# Nanobody substitutions at the interface with Pcc1

The target was the transcription factor Pcc1 from a Candidatus Woesearchaeota archaeon.

Target sequence: MRYKAIFQVEGNQELLYKCLSQEQDKKDRFELKIRKRPKMLEIIMLADDHIALKAITNSMSKMLELYERLEKIEL

Starting nanobody, numbered sequentially along the chain: QVQLQESGGGLVQPGGSLRLSCAASGDTFSISLRGWYRQSPGKQRELVATINKRSDPGHVYSVKGRFTISRENAKNAWYLQMNSLKPEDTGVYYCHAFRFLGNDSWGQGTQVTVSS

Computed backbone of the complex, before any changes:
Amino acid sequence: MRYKAIFQVEGNQELLYKCLSQEQDKKDRFELKIRKRPKMLEIIMLADDHIALKAITNSMSKMLELYERLEKIEL
Amino acid sequence: QVQLQESGGGLVQPGGSLRLSCAASGDTFSISLRGWYRQSPGKQRELVATINKRSDPGHVYSVKGRFTISRENAKNAWYLQMNSLKPEDTGVYYCHAFRFLGNDSWGQGTQVTVSS
Repeated sequence: MRYKAIFQVEGNQELLYKCLSQEQDKKDRFELKIRKRPKMLEIIMLADDHIALKAITNSMSKMLELYERLEKIEL
Repeated sequence: QVQLQESGGGLVQPGGSLRLSCAASGDTFSISLRGWYRQSPGKQRELVATINKRSDPGHVYSVKGRFTISRENAKNAWYLQMNSLKPEDTGVYYCHAFRFLGNDSWGQGTQVTVSS
């Protein structure tokens, strides 16, 4: 069973987009796509199974937590 | 796997400066965020600063303007320049490597003491 998870971060997230774009990659069991919209950042996570889904969503949640704690990084 | 080692801690008077260094070895290309945490007595370990692969730094509010994170790719190292030190900055400082879809790595810590 294959999975798609979509996280949406409200607002103009230019710095977060720039940081997450470094992680856009296709791996054996995962794919990460990042789409920047004027009012939100769309984070698309593709996983080949439940174990992969848990891994990529947990890793993304940890990265977002770190980002929330930081002062803004200006472009 | 990534191994981390801190250096540069010590005793300093209020208003002084210190520069912490983190040396990394192993799979350093896989590191997504390079950072510094600190743990003051009786408190939880807290994030201080990070720098990403593009060298875009971020700092928590309490240290913004006083601490600067930087990295040196040729040496697989990153630094925390701490200026205008205050007694509340006293604690153990840890370097940290976050790897997307990987295990986090931590140094053993270096003591920073700000006292008269």

All structures and binding outcomes here were predicted by computer, and none was measured experimentally.

## CDR2 and the other binding loops

The starting nanobody served as the reference, the best design so far, for a mutant carrying Lys53Arg and Gly58His in CDR2. Lys53 had formed a salt bridge with target Glu23 and a backbone hydrogen bond to target Gln22, while Gly58 only grazed the target. Predicted binding was reduced. Arg53 kept the salt bridge and His58 reached target Leu15 and Leu70, but the loop lost backbone hydrogen bonds to target Gln22 and Glu71, perhaps because histidine displaced it.

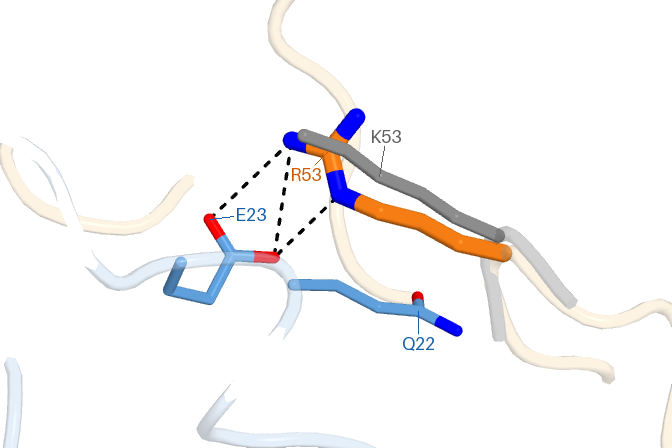
Lys53Arg beside target Gln22 and Glu23, with the old side chain gray, the new one orange and target residues blue. Dashes in these pictures mark polar contacts in a single prediction; a bond that most other predictions lack is treated as absent in the text.

Arg54Gly and Asp56Glu also lay in CDR2, where Arg54 had packed and hydrogen-bonded against target Gln22 and Asp56 had touched target Ile73. Predicted binding improved, and this mutant became the reference. Gly54 preserved the backbone hydrogen bond, while Glu56 formed a salt bridge with target Lys18 and a hydrogen bond to target Gln22. Removing a positive charge near that lysine and pairing it with an acid may both have helped.

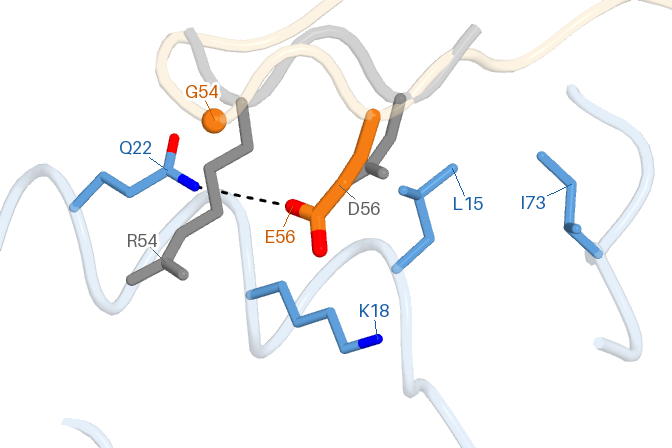
Arg54Gly and Asp56Glu with target Leu15, Lys18, Gln22 and Ile73.

Asn52His was paired with Phe100Asp. Asn52 had rested on target Cys19, and Phe100 in CDR3 had sat among target Glu23, Leu32, Ile56, Ser59, Met60 and Met63. Predicted binding was greatly reduced, and no reliable complex emerged. A carboxylate would probably be costly in this largely hydrophobic pocket, especially beside an acidic residue.

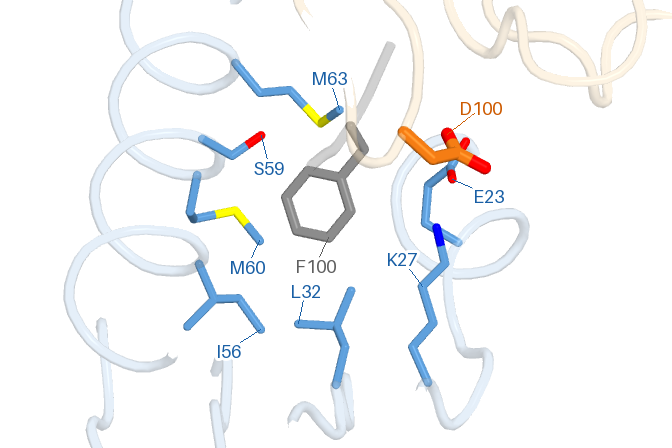
Phe100Asp overlaid on the reference pose, with target Glu23, Leu32, Ile56, Met60 and Met63.

Phe29Ser changed a CDR1 residue with no consistent target contact, while Glu56Asp shortened the partner of target Lys18. Predicted binding was essentially unchanged, and the reference was retained. Asp56 also formed the salt bridge, suggesting that charge mattered more than length here.

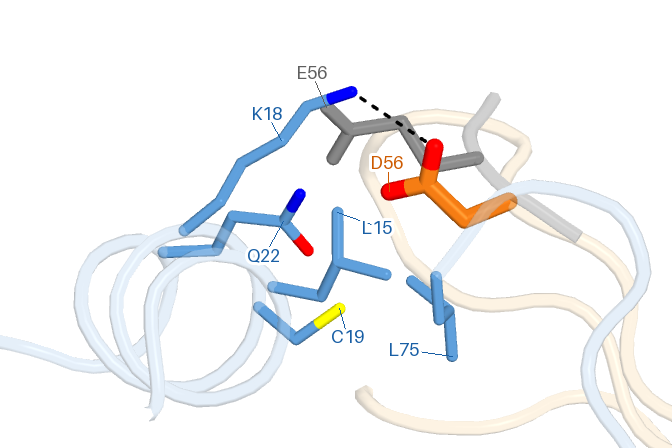
Glu56Asp with target Lys18, Gln22 and Leu75.

In the Gly54Gln and His59Asn mutant, the glycine had bonded through its backbone to target Gln22, and the histidine had only brushed target Leu70 and Glu71. The pair was expected to reduce affinity. Gln54 still bonded to target Gln22, but nanobody Leu33 and Leu47 lost hydrophobic contacts, possibly because the loop sat differently.

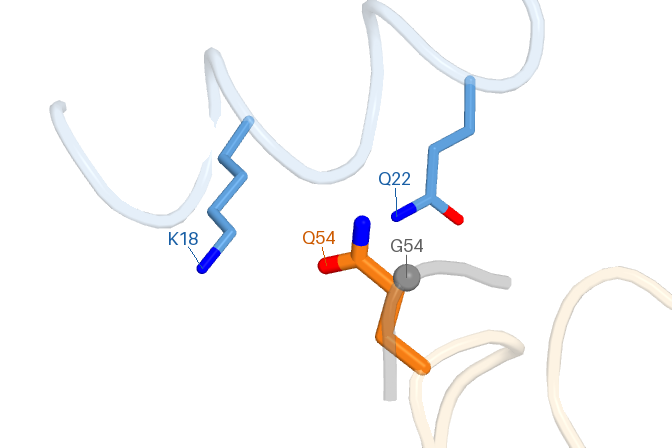
Gly54Gln beside target Lys18 and Gln22.

## CDR1 and CDR2 against the target helices

Ser32Trp and Lys53Ala replaced two partners of target Glu23, a hydrogen-bonding serine in CDR1 and the salt-bridging lysine in CDR2. Predicted binding fell sharply, and the model could not place the nanobody with confidence. Crowding by tryptophan, loss of the charge pair, or both could have been responsible.

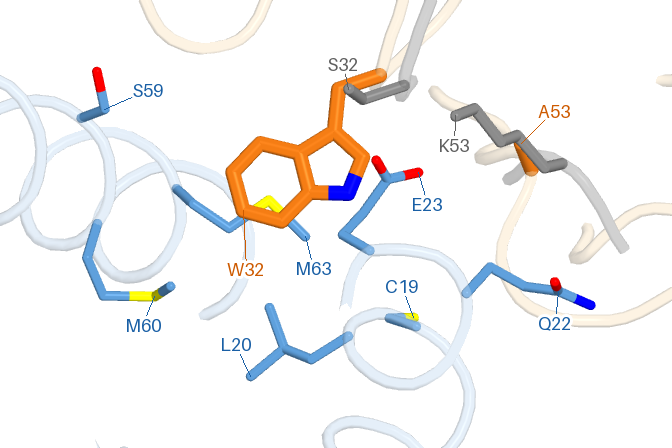
Ser32Trp and Lys53Ala with target Cys19, Gln22, Glu23 and Met63.

Lys53Arg was tried again, now with His59Ile. Lys53 had engaged target Gln22 and Glu23, while His59 lay at the interface's edge. Predicted binding stayed about the same, so neither substitution was kept. Arg53 reproduced the lysine's contacts, and Ile59 touched target Ile73 and made a backbone hydrogen bond with target Glu71. Either basic residue appeared workable at 53, casting more suspicion on His58 in the first mutant.

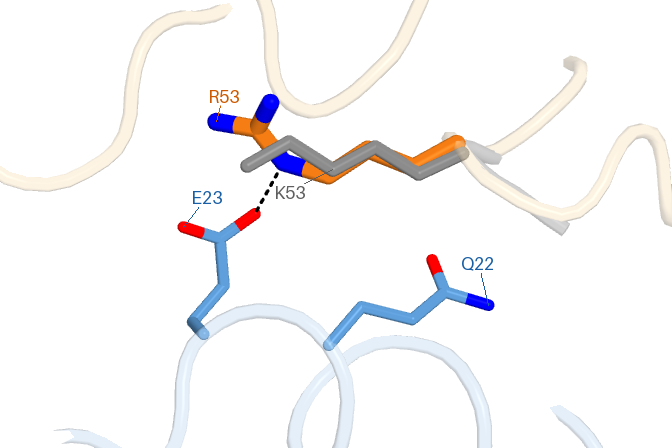
Lys53Arg with target Gln22 and Glu23.

Ser32Arg and Gly54Ser enlarged two small residues that had hydrogen-bonded to target Glu23 and Gln22, respectively. A large reduction in affinity was predicted, with no dependable binding pose. Although arginine could in principle pair with glutamate, it may have been too long for this site, and Ser54 may also have disturbed CDR2.

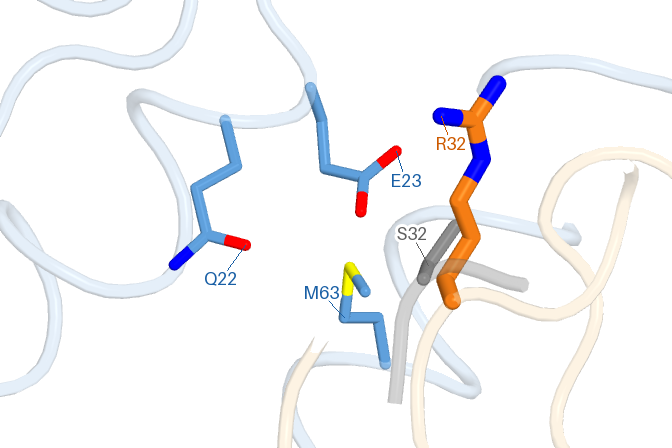
Ser32Arg with target Gln22, Glu23 and Met63.

Thr50Phe and Asn52Val made CDR2 more hydrophobic where Thr50 had touched target Leu66 and Asn52 had touched target Cys19. Predicted binding was little changed, and the reference stood. The nanobody shifted, with Phe50 meeting target Leu15, Leu70 and Ile73 and Val52 remaining on target Cys19. Nanobody Leu33 lost several contacts, so new packing may simply have replaced old.

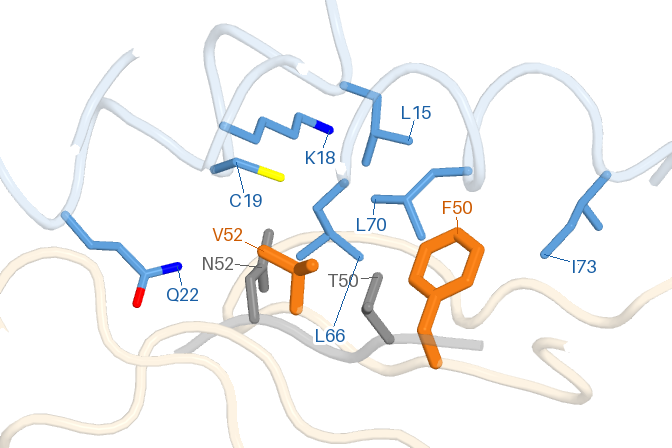
Thr50Phe and Asn52Val with target Leu15, Cys19, Leu66, Leu70 and Ile73.

Leu33Phe and Gly54Tyr introduced two aromatic rings. Leu33 in CDR1 had packed against target Cys19, Met63, Leu66 and Tyr67, and Gly54 had bonded to target Gln22. Predicted binding was reduced. Phe33 exchanged target Tyr67 for Leu70, Tyr54 lacked the backbone hydrogen bond, and nanobody residues 47, 50 and 52 lost contacts. The added bulk probably loosened the neighboring packing.

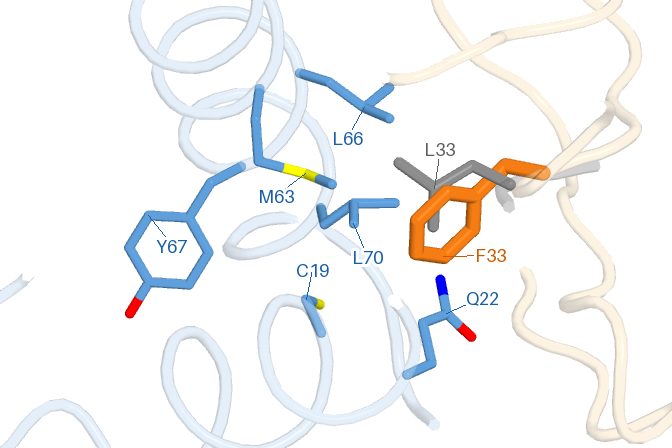
Leu33Phe with target Cys19, Met63, Leu66, Tyr67 and Leu70.

Ser32Thr was combined with Pro57Ala. The serine had hydrogen-bonded to target Glu23, while the CDR2 proline scarcely reached target Leu15. The combination was expected to enhance affinity and became the new reference. Thr32 packed against target Glu23 and Met63, framework Tyr61 gained contact with target Ile73, and Ala57 remained peripheral. Threonine's extra methyl group may have filled a small gap, although removing proline could also have relaxed CDR2.

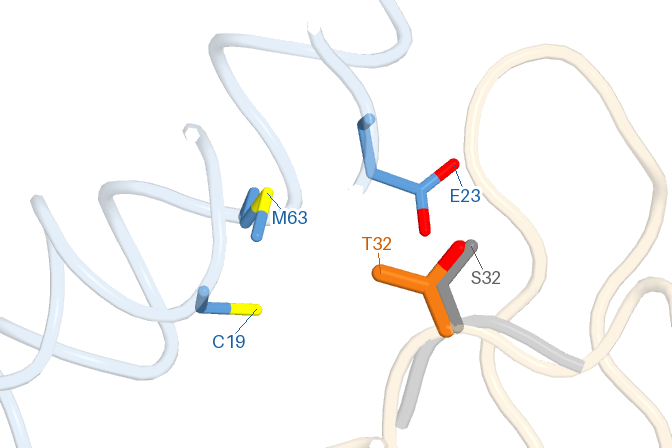
Ser32Thr with target Cys19, Glu23 and Met63.

Next came Leu33Tyr and Ala57Val. Leu33 now lay against target Cys19, Leu66 and Tyr67, while Ala57 hardly touched the target. This mutant had reduced predicted binding. Tyr33 contacted target Met63, Leu66 and Leu70, Val57 stayed marginal, and framework Leu47 lost its packing on target Leu66 and Leu70. As with phenylalanine, a ring at 33 seemed to disrupt nearby contacts.

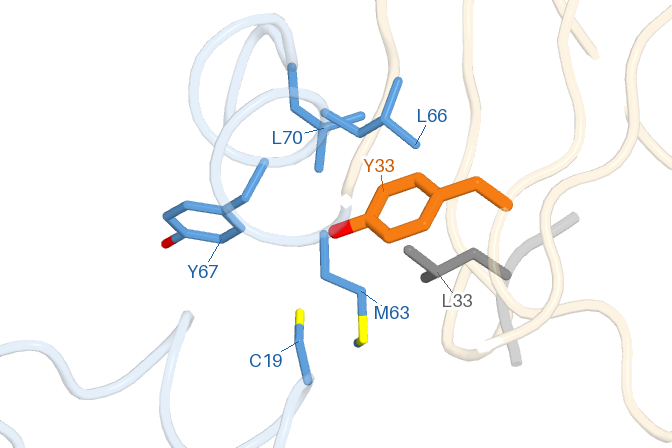
Leu33Tyr with target Cys19, Met63, Leu66, Tyr67 and Leu70.

## The CDR3 tip and its supporting contacts

Leu33Tyr, again replacing the leucine on target Cys19, Leu66 and Tyr67, was joined by Leu101Phe. Leu101 in CDR3 had packed on target Phe30, Ala55 and Ile56, with a backbone hydrogen bond to target Ser59. Predicted binding was severely reduced, and the placement of the nanobody was uncertain. Since Tyr33 had accompanied a smaller loss before, Phe101 probably added a steric problem.

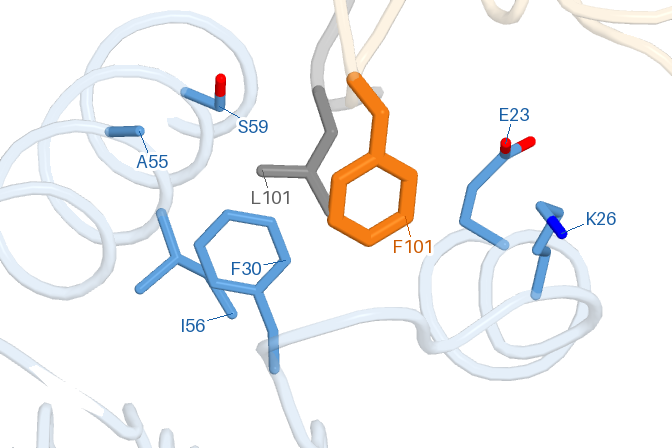
Leu101Phe with target Phe30, Ala55, Ile56 and Ser59.

Leu33Val shortened that same CDR1 leucine, while Phe100Gln replaced the ring contacting target Glu23, Leu32, Ile56, Ser59 and Met60. Together they were expected to reduce affinity greatly. Val33 barely reached the target, Gln100 made only a backbone hydrogen bond to target Ser59, and nanobody Leu101 lost contacts too. Two hydrophobic sites were apparently left underfilled.

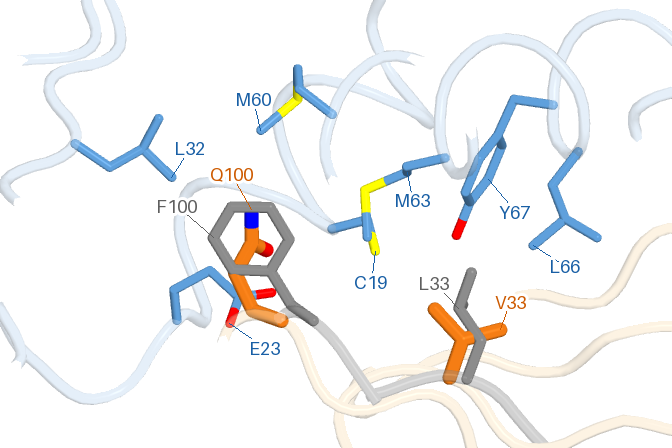
Leu33Val and Phe100Gln with target Cys19, Leu32, Met60, Met63, Leu66 and Tyr67.

Leu33Ile and Phe100Trp altered the same two residues, the leucine beside target Leu66 and the phenylalanine beside target Ile56. Predicted binding was about equal to that of the reference, which was kept. Both new side chains preserved the old contacts and also reached target Met63, suggesting that an aliphatic residue of equal size and a larger aromatic ring could do the same jobs.

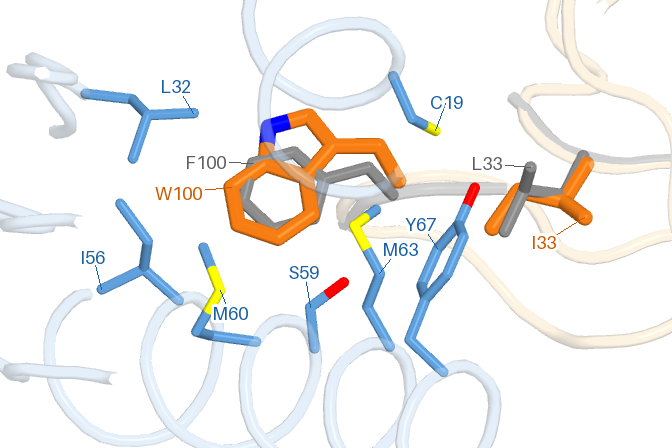
Leu33Ile and Phe100Trp with target Cys19, Leu32, Ile56, Met60, Met63 and Tyr67.

Thr32Ser removed a methyl group from the residue packed on target Glu23 and Met63, and Gly58Ala added one near target Leu15 and Leu70. Predicted binding was reduced. Ser32 regained its hydrogen bond but lost the packing, while Ala58 touched target Leu70. This fitted a preference for threonine at 32, but both mutants replacing Gly58 had fared worse, so either substitution could have contributed.

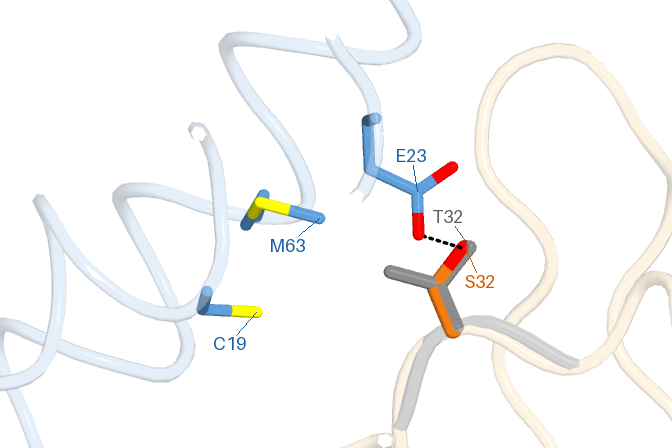
Thr32Ser with target Cys19, Glu23 and Met63.

Thr50Tyr and Leu101Gln replaced a threonine on target Leu66 and Leu70 and the leucine on target Phe30, Ala55 and Ile56. A steep reduction in affinity was expected. Tyr50 retained only target Leu66, and Gln101 only target Phe30. Because a ring at 50 had been tolerated earlier, the polar amide in a hydrophobic site was the likelier cause.

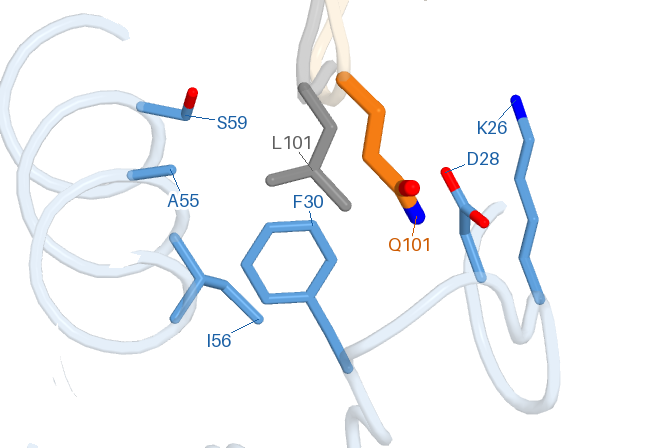
Leu101Gln with target Phe30, Ala55, Ile56 and Ser59.

Asn52Trp enlarged the residue on target Cys19, while Phe100Leu removed the ring from the pocket around target Leu32 and Ile56. Predicted binding was greatly reduced. The nanobody shifted as Trp52 spread over target Cys19, Met63, Leu66, Tyr67 and Leu70, and Leu100 fell short of target Leu32. Tryptophan may have intruded on the site of nanobody Leu33, with leucine filling the CDR3 pocket less deeply.

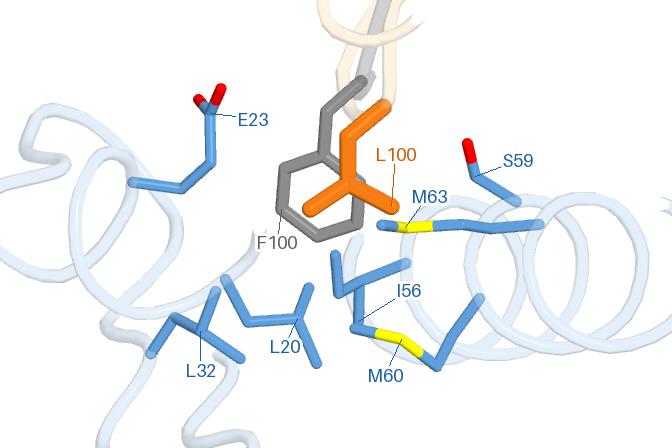
Phe100Leu with target Glu23, Leu32, Ile56, Met60 and Met63.

Thr32Met lengthened the residue against target Glu23 and Met63, and Phe100Tyr added a hydroxyl to the pocket-bound ring. This pair was expected to reduce affinity markedly. Met32 extended to target Cys19 and Leu20, while Tyr100 left target Ile56 and Ser59 and reached target Lys27 and Phe30. Crowding at 32 or a poorly accommodated hydroxyl might have displaced the ring.

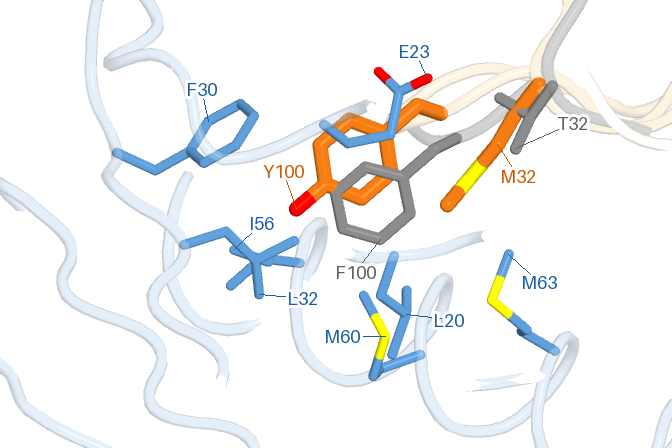
Thr32Met and Phe100Tyr with target Leu20, Glu23, Phe30, Leu32, Ile56, Met60 and Met63.

## What Pcc1 asks of a binder

The best design carried Ser32Thr, Arg54Gly, Asp56Glu and Pro57Ala. Its predicted binding was greatly improved over the starting nanobody, although the modelled interface was only moderately certain.

Final sequence: QVQLQESGGGLVQPGGSLRLSCAASGDTFSITLRGWYRQSPGKQRELVATINKGSEAGHVYSVKGRFTISRENAKNAWYLQMNSLKPEDTGVYYCHAFRFLGNDSWGQGTQVTVSS

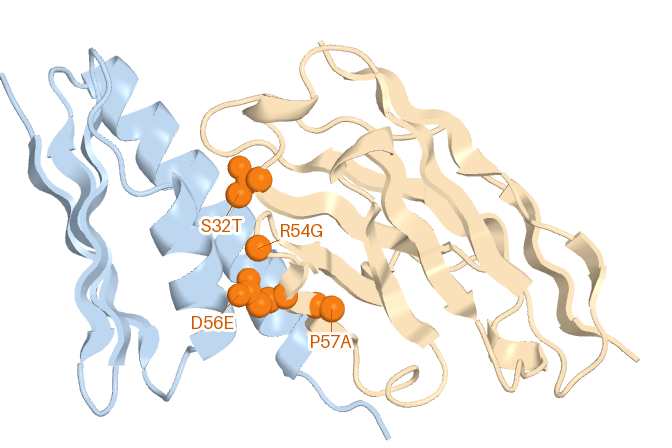
The final complex, with the target pale blue, the nanobody pale orange and side chains differing from the start as orange spheres.

Because substitutions came in pairs, individual preferences remained inferences. In CDR3, the predictions favored phenylalanine or tryptophan at 100, in the pocket lined by target Leu32, Ile56 and Met60, and leucine at 101, against target Phe30, Ala55 and Ile56. In CDR1, they favored a small residue at 32, preferably threonine, and leucine or isoleucine at 33, against target Cys19, Leu66 and Tyr67. Nanobody Leu47, Thr50, Tyr61 and Phe98 extended the packing along the target from Lys62 to Ile73.

In CDR2, the predictions favored lysine or arginine at 53 for target Glu23, an acid at 56 near target Lys18, and glycine at 54 and 58. They argued against long or bulky residues at 32, rings or valine at 33, and tryptophan at 52. They also disfavored polar residues, tyrosine or leucine at 100, and glutamine or phenylalanine at 101. New contacts offered little predicted benefit when they displaced existing packing.